# A nanobody against a HicA-family toxin from Candidatus Wolfebacteria

Target, an addiction module toxin of the HicA family: MKKLFVNTKSTSSSELEHIARKCDFRVVQGKKHTKIETTDGVFITTVPRHAKIKREVAKEIVKRMNEHGAGIEYI

Starting nanobody: QVQLQESGGGLVQAGGSLRLSCAASGRIPSDLAIGWFRQAPGTEREFVAAIHWDDASAYYADSVKGRFTISIDKAKNTVYLQMNSLKPEDTAVYYCAALSGASDIDDLDYWGQGTQVTVSS

The two are predicted to dock like this:
């Protein structure tokens, strides 16, 4: 059953980072960007630091997490 | 902040139709999405359909695709779920909710009372 939802028109960096942690991914703060990685340190994607992420960027971030098994429903 | 209220549930024979309403009031943000969810006794809440307020783009669970249609009447600030070809397995309490941001359905603090749909065979 899918329990995680993302409204790609209305998503912040902190919300995506929270969802990533719920998927047991690592959220790693770099100097300029936040990274999402698997527990083994495999790179998944970067997350820009914005209060509102552009829709296409949010879609790509969610797609990348889903490629690593996140199971996130997005609209 | 937007407030949502479900209505339109009832008892219907298999193969029948029913239309649910989700009335929105208060301030409606331009990036609002409205989702319909349902829960049968002893099961977890499951996604049914969603629609973006601004452009009416719609999304459906595979189990209802082709049978259910979600729509918006902006003049009435209301989202509708038209349910056709109803089956007994569609029996559930139906809820509408605002879908903003990134969320875990299990973390939502508030679900309304919902509206009961019962499909008899």
């Amino acid at each position: 059953m899918k329990k995680l939802f993302v409204n790609t028109k209305s998503t912040s960096s902190s919300e995506l980072e929270h969802i990533a942690r719920k998927c047991d991914f690592r959220v790693v703060q770099g100097k300029k960007h936040t990274k999402i990685e698997t527990t083994d340190g495999v790179f998944i994607t970067t997350v820009p630091r914005h209060a509102k992420i552009k829709r296409e960027v949010a879609k790509e971030i969610v797609k990348r997490m889903n490629e690593h098994g996140a199971g996130i429903e997005y609209i | 902040q937007v407030q949502l209220q479900e209505s339109g549930g009832g008892l219907v024979q298999a193969g029948g139709s029913l239309r649910l309403s989700c009335a929105a009031s208060g301030r409606i943000p331009s990036d609002l999405a409205i989702g319909w969810f349902r829960q049968a006794p002893g099961t977890e809440r499951e996604f049914v359909a969603a629609i973006h307020w601004d452009d009416a783009s719609a999304y459906y669970a595979d189990s209802v695709k082709g049978r259910f249609t979600i729509s918006i009447d902006k003049a009435k600030n209301t989202v509708y779920l038209q349910m056709n070809s109803l089956k007994p397995e569609d029996t559930a309490v139906y809820y509408c909710a605002a879908l903003s941001g990134a969320s875990d359905i299990d973390d939502l603090d508030y679900w309304g009372q919902g509206t009961q749909v019962t499909v008899s065979s």

The site took in the target's N-terminal strand (Leu4 to Asn7), the flanking loops with Lys2, Lys3, Lys9 and Ser10, a helix bearing Glu15, His18, Ile19 and Lys22, and the C-terminal Ile75. The nanobody's CDR3 ran along the strand and helix, while CDR1 and CDR2 lay around target Lys9 and Ile75. Numbering is sequential along each chain and follows no antibody scheme.

All structures and binding changes were computed, and none was confirmed by measurement. Each variant was made from the best design so far, the baseline, and compared with it.

## CDR3 and CDR2 around the target's strands and helix

The variant changing glycine 101 to tyrosine, in CDR3, was predicted to bind far less tightly than the baseline. The glycine had made backbone hydrogen bonds with target Asn7 and Ser10. The tyrosine lost them and lay against target Glu15, which binder Ala102 no longer reached. Binder Ser100 picked up a bond to target Ser10, but the loop probably needed a glycine to come in close here.

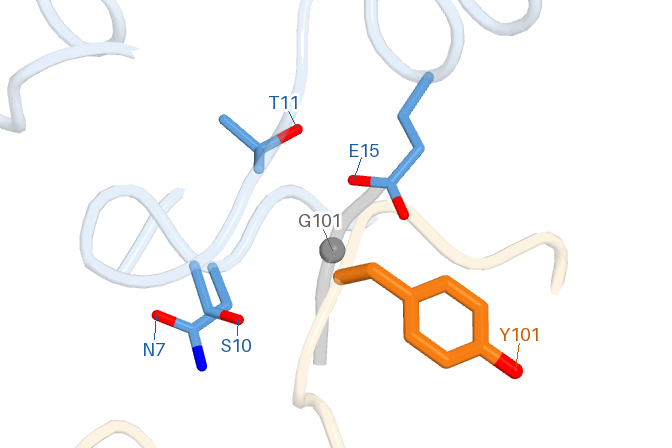
Glycine 101 to tyrosine near target Asn7, Ser10, Thr11 and Glu15, with the old side chain in gray, the new in orange and target residues in blue. In every panel, a dashed line is a polar contact in that particular model; some don't hold up in repeat predictions, and the text doesn't count them.

With tyrosine 59 to phenylalanine, in CDR2, predicted binding held about steady. Removing the hydroxyl cost a hydrogen bond to target Arg55, while the ring stayed against target Ile75. That bond apparently contributed little, and the baseline was unchanged.

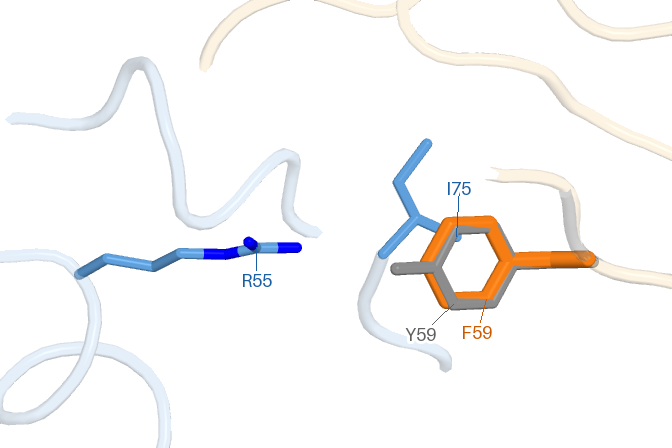
Tyrosine 59 to phenylalanine beside target Arg55 and Ile75.

After serine 100 to asparagine and aspartate 107 to glutamate, both in CDR3, the predicted affinity was higher, and this became the baseline. Position 100 only grazed target Asn7 and Ser10 either way. The glutamate kept the aspartate's salt bridge to target Lys22, and now also lay along that lysine and hydrogen-bonded to target His18. Its longer reach toward the helix was a plausible cause, although the edits were not separated.

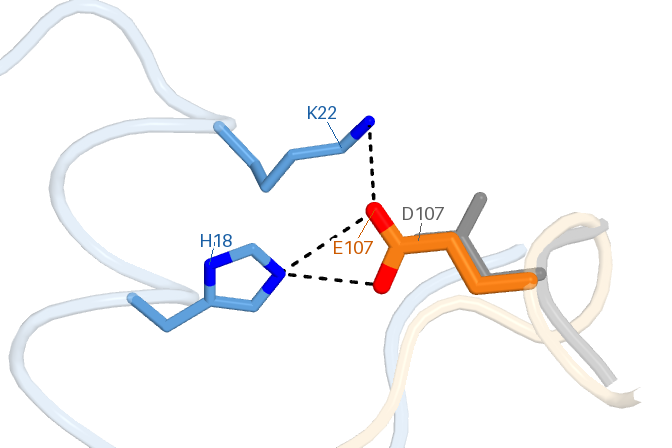
Aspartate 107 to glutamate beside target His18 and Lys22.

Tyrosine 59 to phenylalanine, repeated on this background, was predicted to bind about as tightly as the baseline. Again the bond to target Arg55 went and the contact with target Ile75 remained. The edit was not retained at this point.

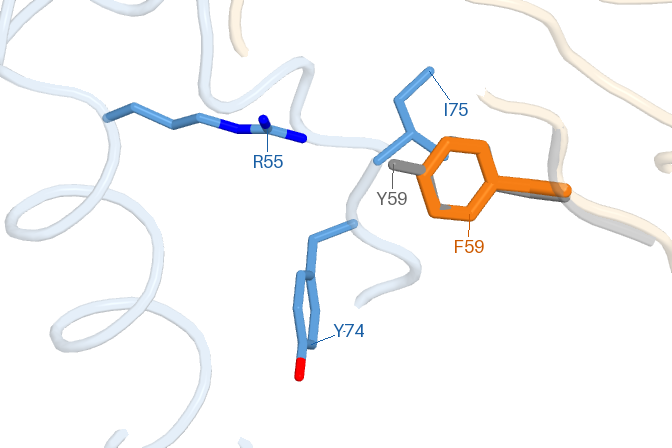
Tyrosine 59 to phenylalanine near target Arg55, Tyr74 and Ile75.

## The target's lysines and the CDR3 backbone

With aspartate 55 to glutamate in CDR2 and aspartate 104 to phenylalanine in CDR3, predicted binding weakened sharply. Binder Asp55 had formed a salt bridge with target Lys9, and Asp104 another with target Lys22 while touching target Leu4. The variant could not be placed reliably on the target, so its contacts were unknown. An aromatic ring may have been too bulky at 104, but either edit could have been responsible.

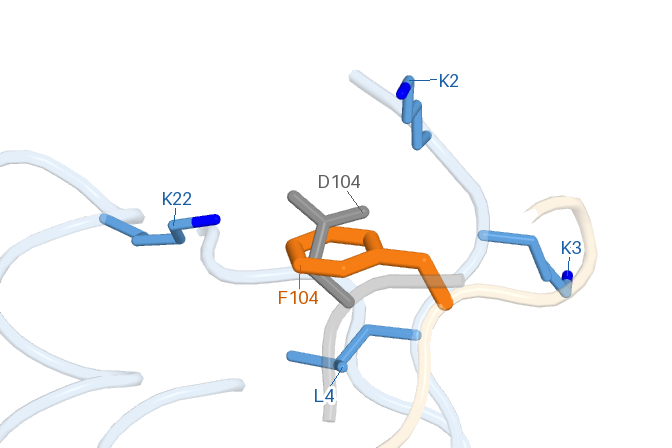
Aspartate 104 to phenylalanine near target Lys2, Lys3, Leu4 and Lys22.

After aspartate 55 to glutamate, together with leucine 99 to proline, alanine 102 to glycine and isoleucine 105 to tyrosine in CDR3, the predicted affinity was much lower. No dependable complex emerged. In the baseline, binder Leu99 had a backbone hydrogen bond to target Asn7, Ala102 nestled against target Val6, Glu15 and Ile19, and Ile105 covered target Lys3 and Phe5. Proline restricts the backbone and glycine removes the alanine's methyl, so several supports may have gone together.

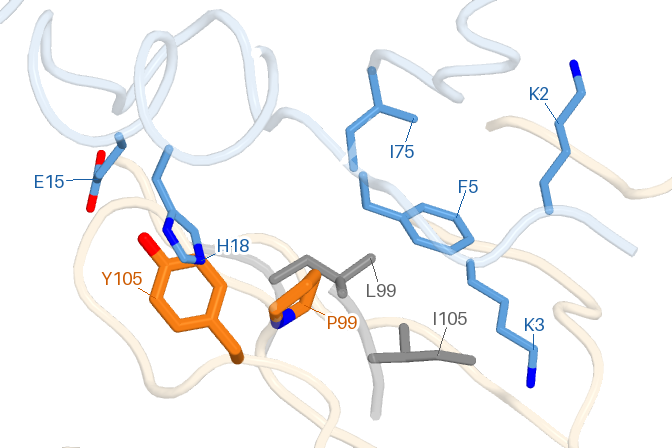
Isoleucine 105 to tyrosine and leucine 99 to proline, laid onto the earlier design's pose, with target Lys2, Lys3, Phe5, Glu15, His18 and Ile75.

The variant combining aspartate 55 to alanine with glycine 101 to leucine was predicted to bind far less tightly, and its position on the target was uncertain. Alanine could not supply the charge that had paired with target Lys9. Leucine added bulk where the glycine had approached target Asn7 and Ser10, which was consistent with the tyrosine result but did not independently confirm it.

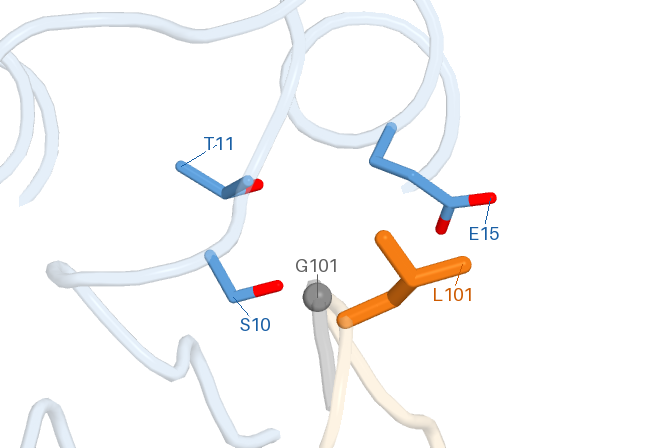
Glycine 101 to leucine near target Ser10, Thr11 and Glu15.

With serine 103 to lysine, in CDR3, predicted binding improved, and the variant became the baseline. Both residues bonded to target Phe5 through the backbone, and the lysine side chain found no clear partner. Nearby, binder Leu99 gained contact with target Phe5, and binder Asp104 and Asp106 with target Lys2, while contacts with target Met1, Lys3 and Leu4 were lost. The loop may have settled better, but the contacts offered no direct explanation.

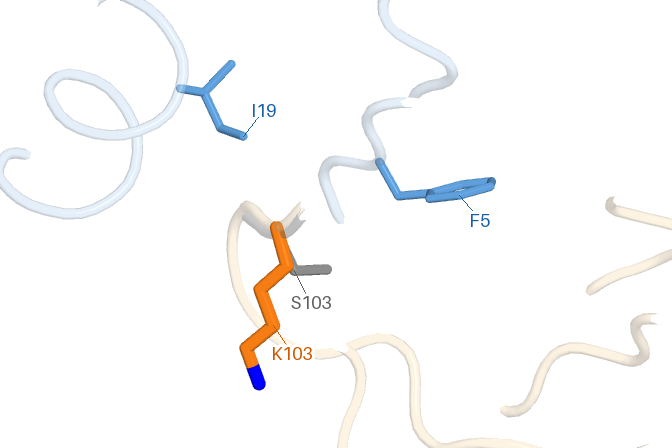
Serine 103 to lysine near target Phe5 and Ile19.

## The target's N-terminal end

After leucine 32 to isoleucine in CDR1, with asparagine 100 to leucine, isoleucine 105 to threonine and aspartate 106 to tyrosine in CDR3, the predicted affinity was lower. Positions 32 and 100 stayed at the margin of the interface. The threonine kept the backbone pairing with target Lys3 and added a hydrogen bond there, but gave up the packing on target Phe5, as did binder Leu99. The tyrosine lost the aspartate's salt bridge to target Lys2, and binder Asp31 lost its side-chain bond to target Ser10. Reduced hydrophobic cover and lost charge pairing could both have contributed.

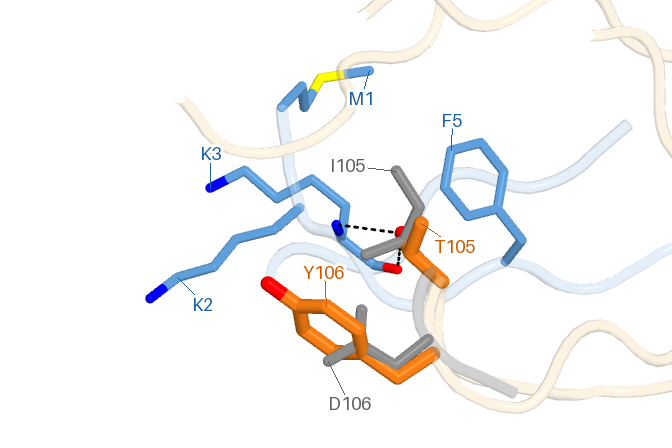
Isoleucine 105 to threonine and aspartate 106 to tyrosine near target Met1, Lys2, Lys3 and Phe5.

The variant with isoleucine 105 to valine alone was predicted to bind less tightly than the baseline. Valine still paired with the target Lys3 backbone and touched target Phe5. However, binder Leu99 came away from target Phe5 and binder Ala102 from target Val6, and new contacts with target Met1, Lys3 and Leu4 did not appear to compensate. Isoleucine's extra carbon may have helped seat the loop along the strand.

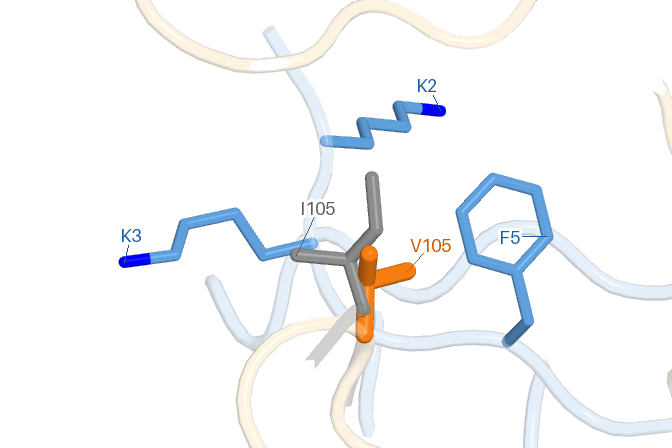
Isoleucine 105 to valine near target Lys2, Lys3 and Phe5.

With proline 29 to aspartate in CDR1, tyrosine 59 to phenylalanine, asparagine 100 to glutamate and aspartate 104 to glycine, predicted binding improved, and all four edits entered the baseline. Position 29 had no persistent target contact, position 100 remained peripheral, and Phe59 kept the contact with target Ile75. The glycine surrendered a salt bridge to target Lys22, and binder Asp106 lost one to target Lys2. In exchange, binder Glu107 gained packing on target Lys22, and binder Ile105 on target Lys2. Glycine may have relaxed the loop, and the new acids may have suited the lysine-rich surface, but no single edit could be credited.

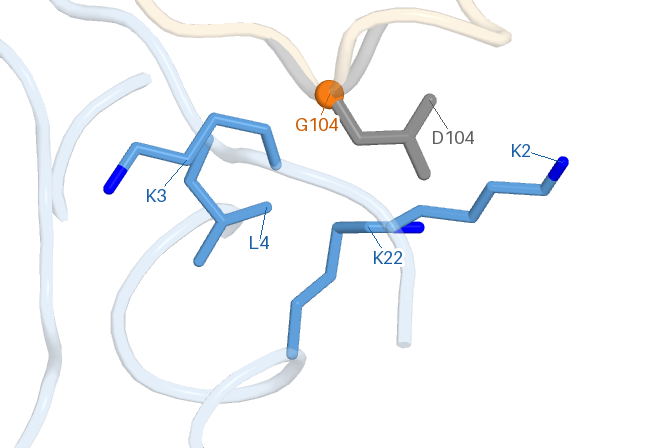
Aspartate 104 to glycine near target Lys2, Lys3, Leu4 and Lys22.

## The central contacts and the CDR1 flank

After histidine 52 to threonine in CDR2, with alanine 102 to tyrosine, glycine 104 to tryptophan and glutamate 107 to tryptophan, the predicted affinity was much lower. Modelling gave no trustworthy arrangement. Binder His52 had packed against target Lys9 and Ile75 and hydrogen-bonded to target Arg55 and the Ile75 backbone, a span threonine would struggle to cover. The large rings probably crowded CDR3 against the strand and helix, and position 107 lost the charge that had paired with target Lys22.

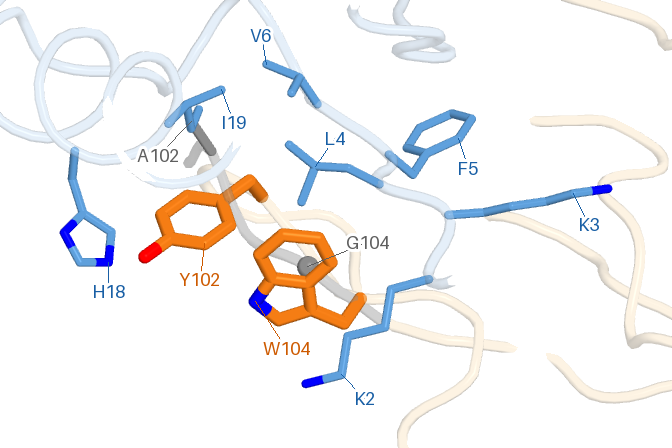
Alanine 102 to tyrosine and glycine 104 to tryptophan near target Lys2 to Val6, His18 and Ile19.

The variant carrying aspartate 31 to tyrosine in CDR1, leucine 99 to glutamate, isoleucine 105 to methionine and aspartate 106 to arginine was predicted to bind far less tightly, with no reliable binding geometry. Binder Asp31 had hydrogen-bonded to target Asn7 and Ser10 and formed a salt bridge with target Lys52. The edits removed that charge, put an acid where Leu99 had met target Phe5 and Ile75, reshaped the side chain at 105, and placed a positive charge beside target Lys2. Any of these could have been costly.

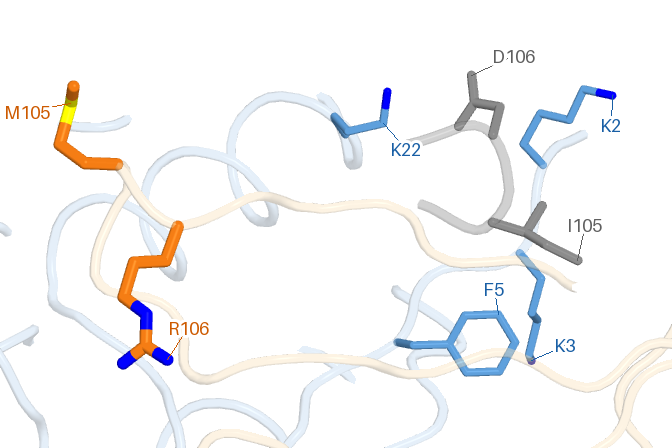
Isoleucine 105 to methionine and aspartate 106 to arginine, laid onto the earlier design's pose, with target Lys2, Lys3, Phe5 and Lys22.

With alanine 33 to asparagine, in CDR1, predicted binding weakened sharply. Both side chains only brushed target Asn7 and Ile75, and the visible change was that binder Leu99 left target Phe5. A larger polar group may have disturbed the neighbouring packing, though the contacts hardly explained so large a drop.

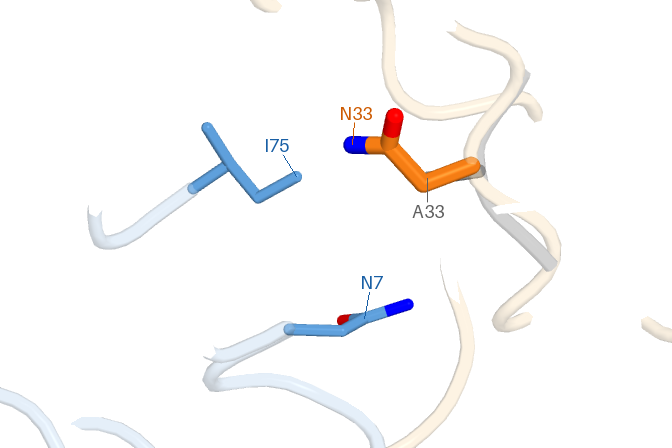
Alanine 33 to asparagine near target Asn7 and Ile75.

After phenylalanine 59 to tyrosine, leucine 99 to glutamine, alanine 102 to leucine and isoleucine 105 to leucine, the predicted affinity was much lower, and the complex could not be modelled with confidence. The exchange at 59 had been neutral in the other direction, which pointed toward CDR3. Glutamine brought polarity to the hydrophobic surface of target Phe5 and Ile75. The leucines may have fitted poorly against target Val6 and Ile19 at 102, or target Phe5 at 105.

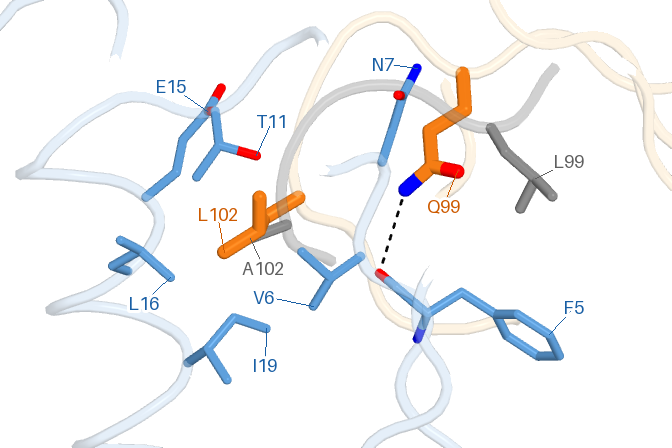
Alanine 102 to leucine and leucine 99 to glutamine near target Phe5, Val6, Asn7, Thr11, Glu15, Leu16 and Ile19.

The variant with aspartate 29 to proline, phenylalanine 59 to tyrosine, glycine 104 to aspartate and glutamate 107 to aspartate, all returns to starting residues, was predicted to bind far less tightly than the baseline. Binder Tyr59 regained its bond to target Arg55, and Asp104 formed salt bridges with target Lys2 and Lys22. Binder Asp107 kept its bridge to target Lys22 but lost the packing there and the bond to target His18. Added salt bridges were evidently not enough, and glutamate's fit against the helix may have mattered more, although the edits were again not separated.

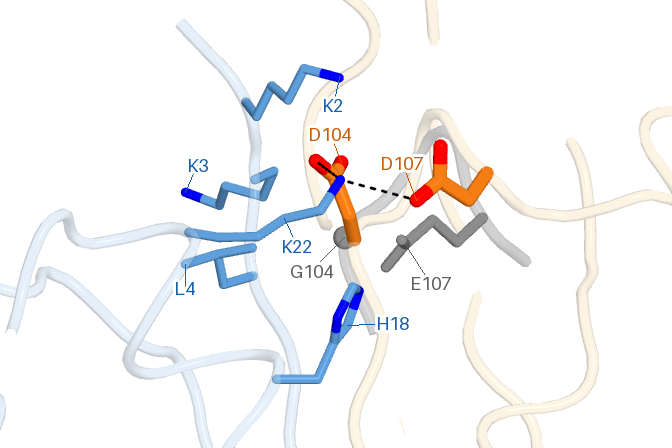
Glycine 104 to aspartate and glutamate 107 to aspartate near target Lys2, Lys3, Leu4, His18 and Lys22.

With aspartate 31 to tyrosine, leucine 32 to glutamine, serine 57 to isoleucine in CDR2 and glutamate 107 to arginine, predicted binding weakened sharply, and no convincing placement was found. Binder positions 32 and 57 had only skimmed target Asn7 and Arg55, respectively. The likelier causes were the loss of the acid facing target Lys52 and the charge reversal beside target Lys22.

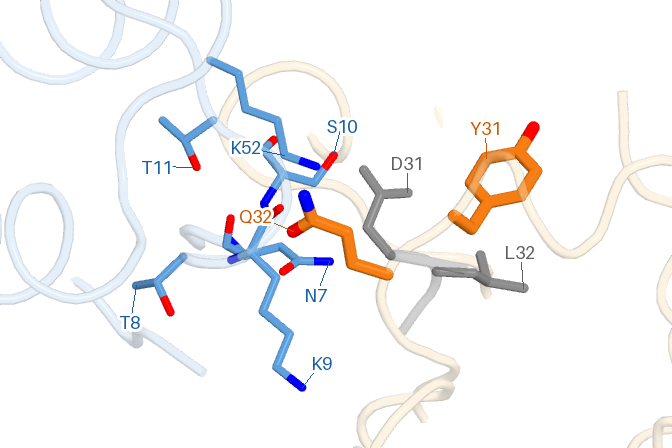
Aspartate 31 to tyrosine and leucine 32 to glutamine, laid onto the earlier design's pose, with target Asn7 to Thr11 and Lys52.

## What the target wants from a binder

The best design overall carried Asp29, Phe59, Glu100, Lys103, Gly104 and Glu107. It was predicted to bind far more tightly than the starting nanobody, with a confidently modelled interface.

Final nanobody: QVQLQESGGGLVQAGGSLRLSCAASGRIDSDLAIGWFRQAPGTEREFVAAIHWDDASAFYADSVKGRFTISIDKAKNTVYLQMNSLKPEDTAVYYCAALEGAKGIDELDYWGQGTQVTVSS

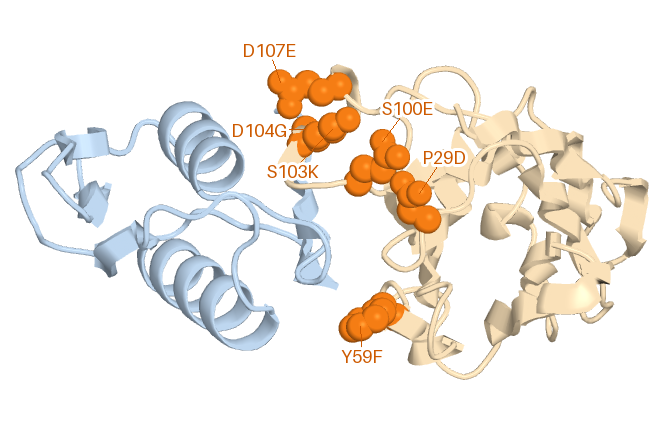
The whole final complex, with the target in pale blue, the binder in pale orange and the side chains that differ from the start as orange spheres.

The predictions favored a CDR3 lying close along the target's N-terminal strand, with backbone hydrogen bonds from binder positions 99, 101, 103 and 105. Glycine was preferred at 101, isoleucine at 105 and lysine over serine at 103. Small residues suited 33 and, on evidence from combined edits, 102 and 104.

Target Phe5 and Ile75 called for hydrophobic cover, supplied by binder Leu99 and Ile105, framework Phe37 and Phe47, and CDR2 Ala50, His52 and either ring tried at 59. Around that centre, the predictions favored acids facing target lysines: binder Asp31 at Lys52, Asp54 and Asp55 at Lys9, and Glu107 at Lys22, long enough to reach target His18 as well. Those preferences rested on contacts and combined edits rather than single substitutions.

The predictions argued against bulk at 101 and enlarging 33, and less directly against bulk at 102 or 104, polar residues at 99, and positive charge at 106 or 107. They also cautioned against adding polar contacts at the expense of close packing along the strand and helix.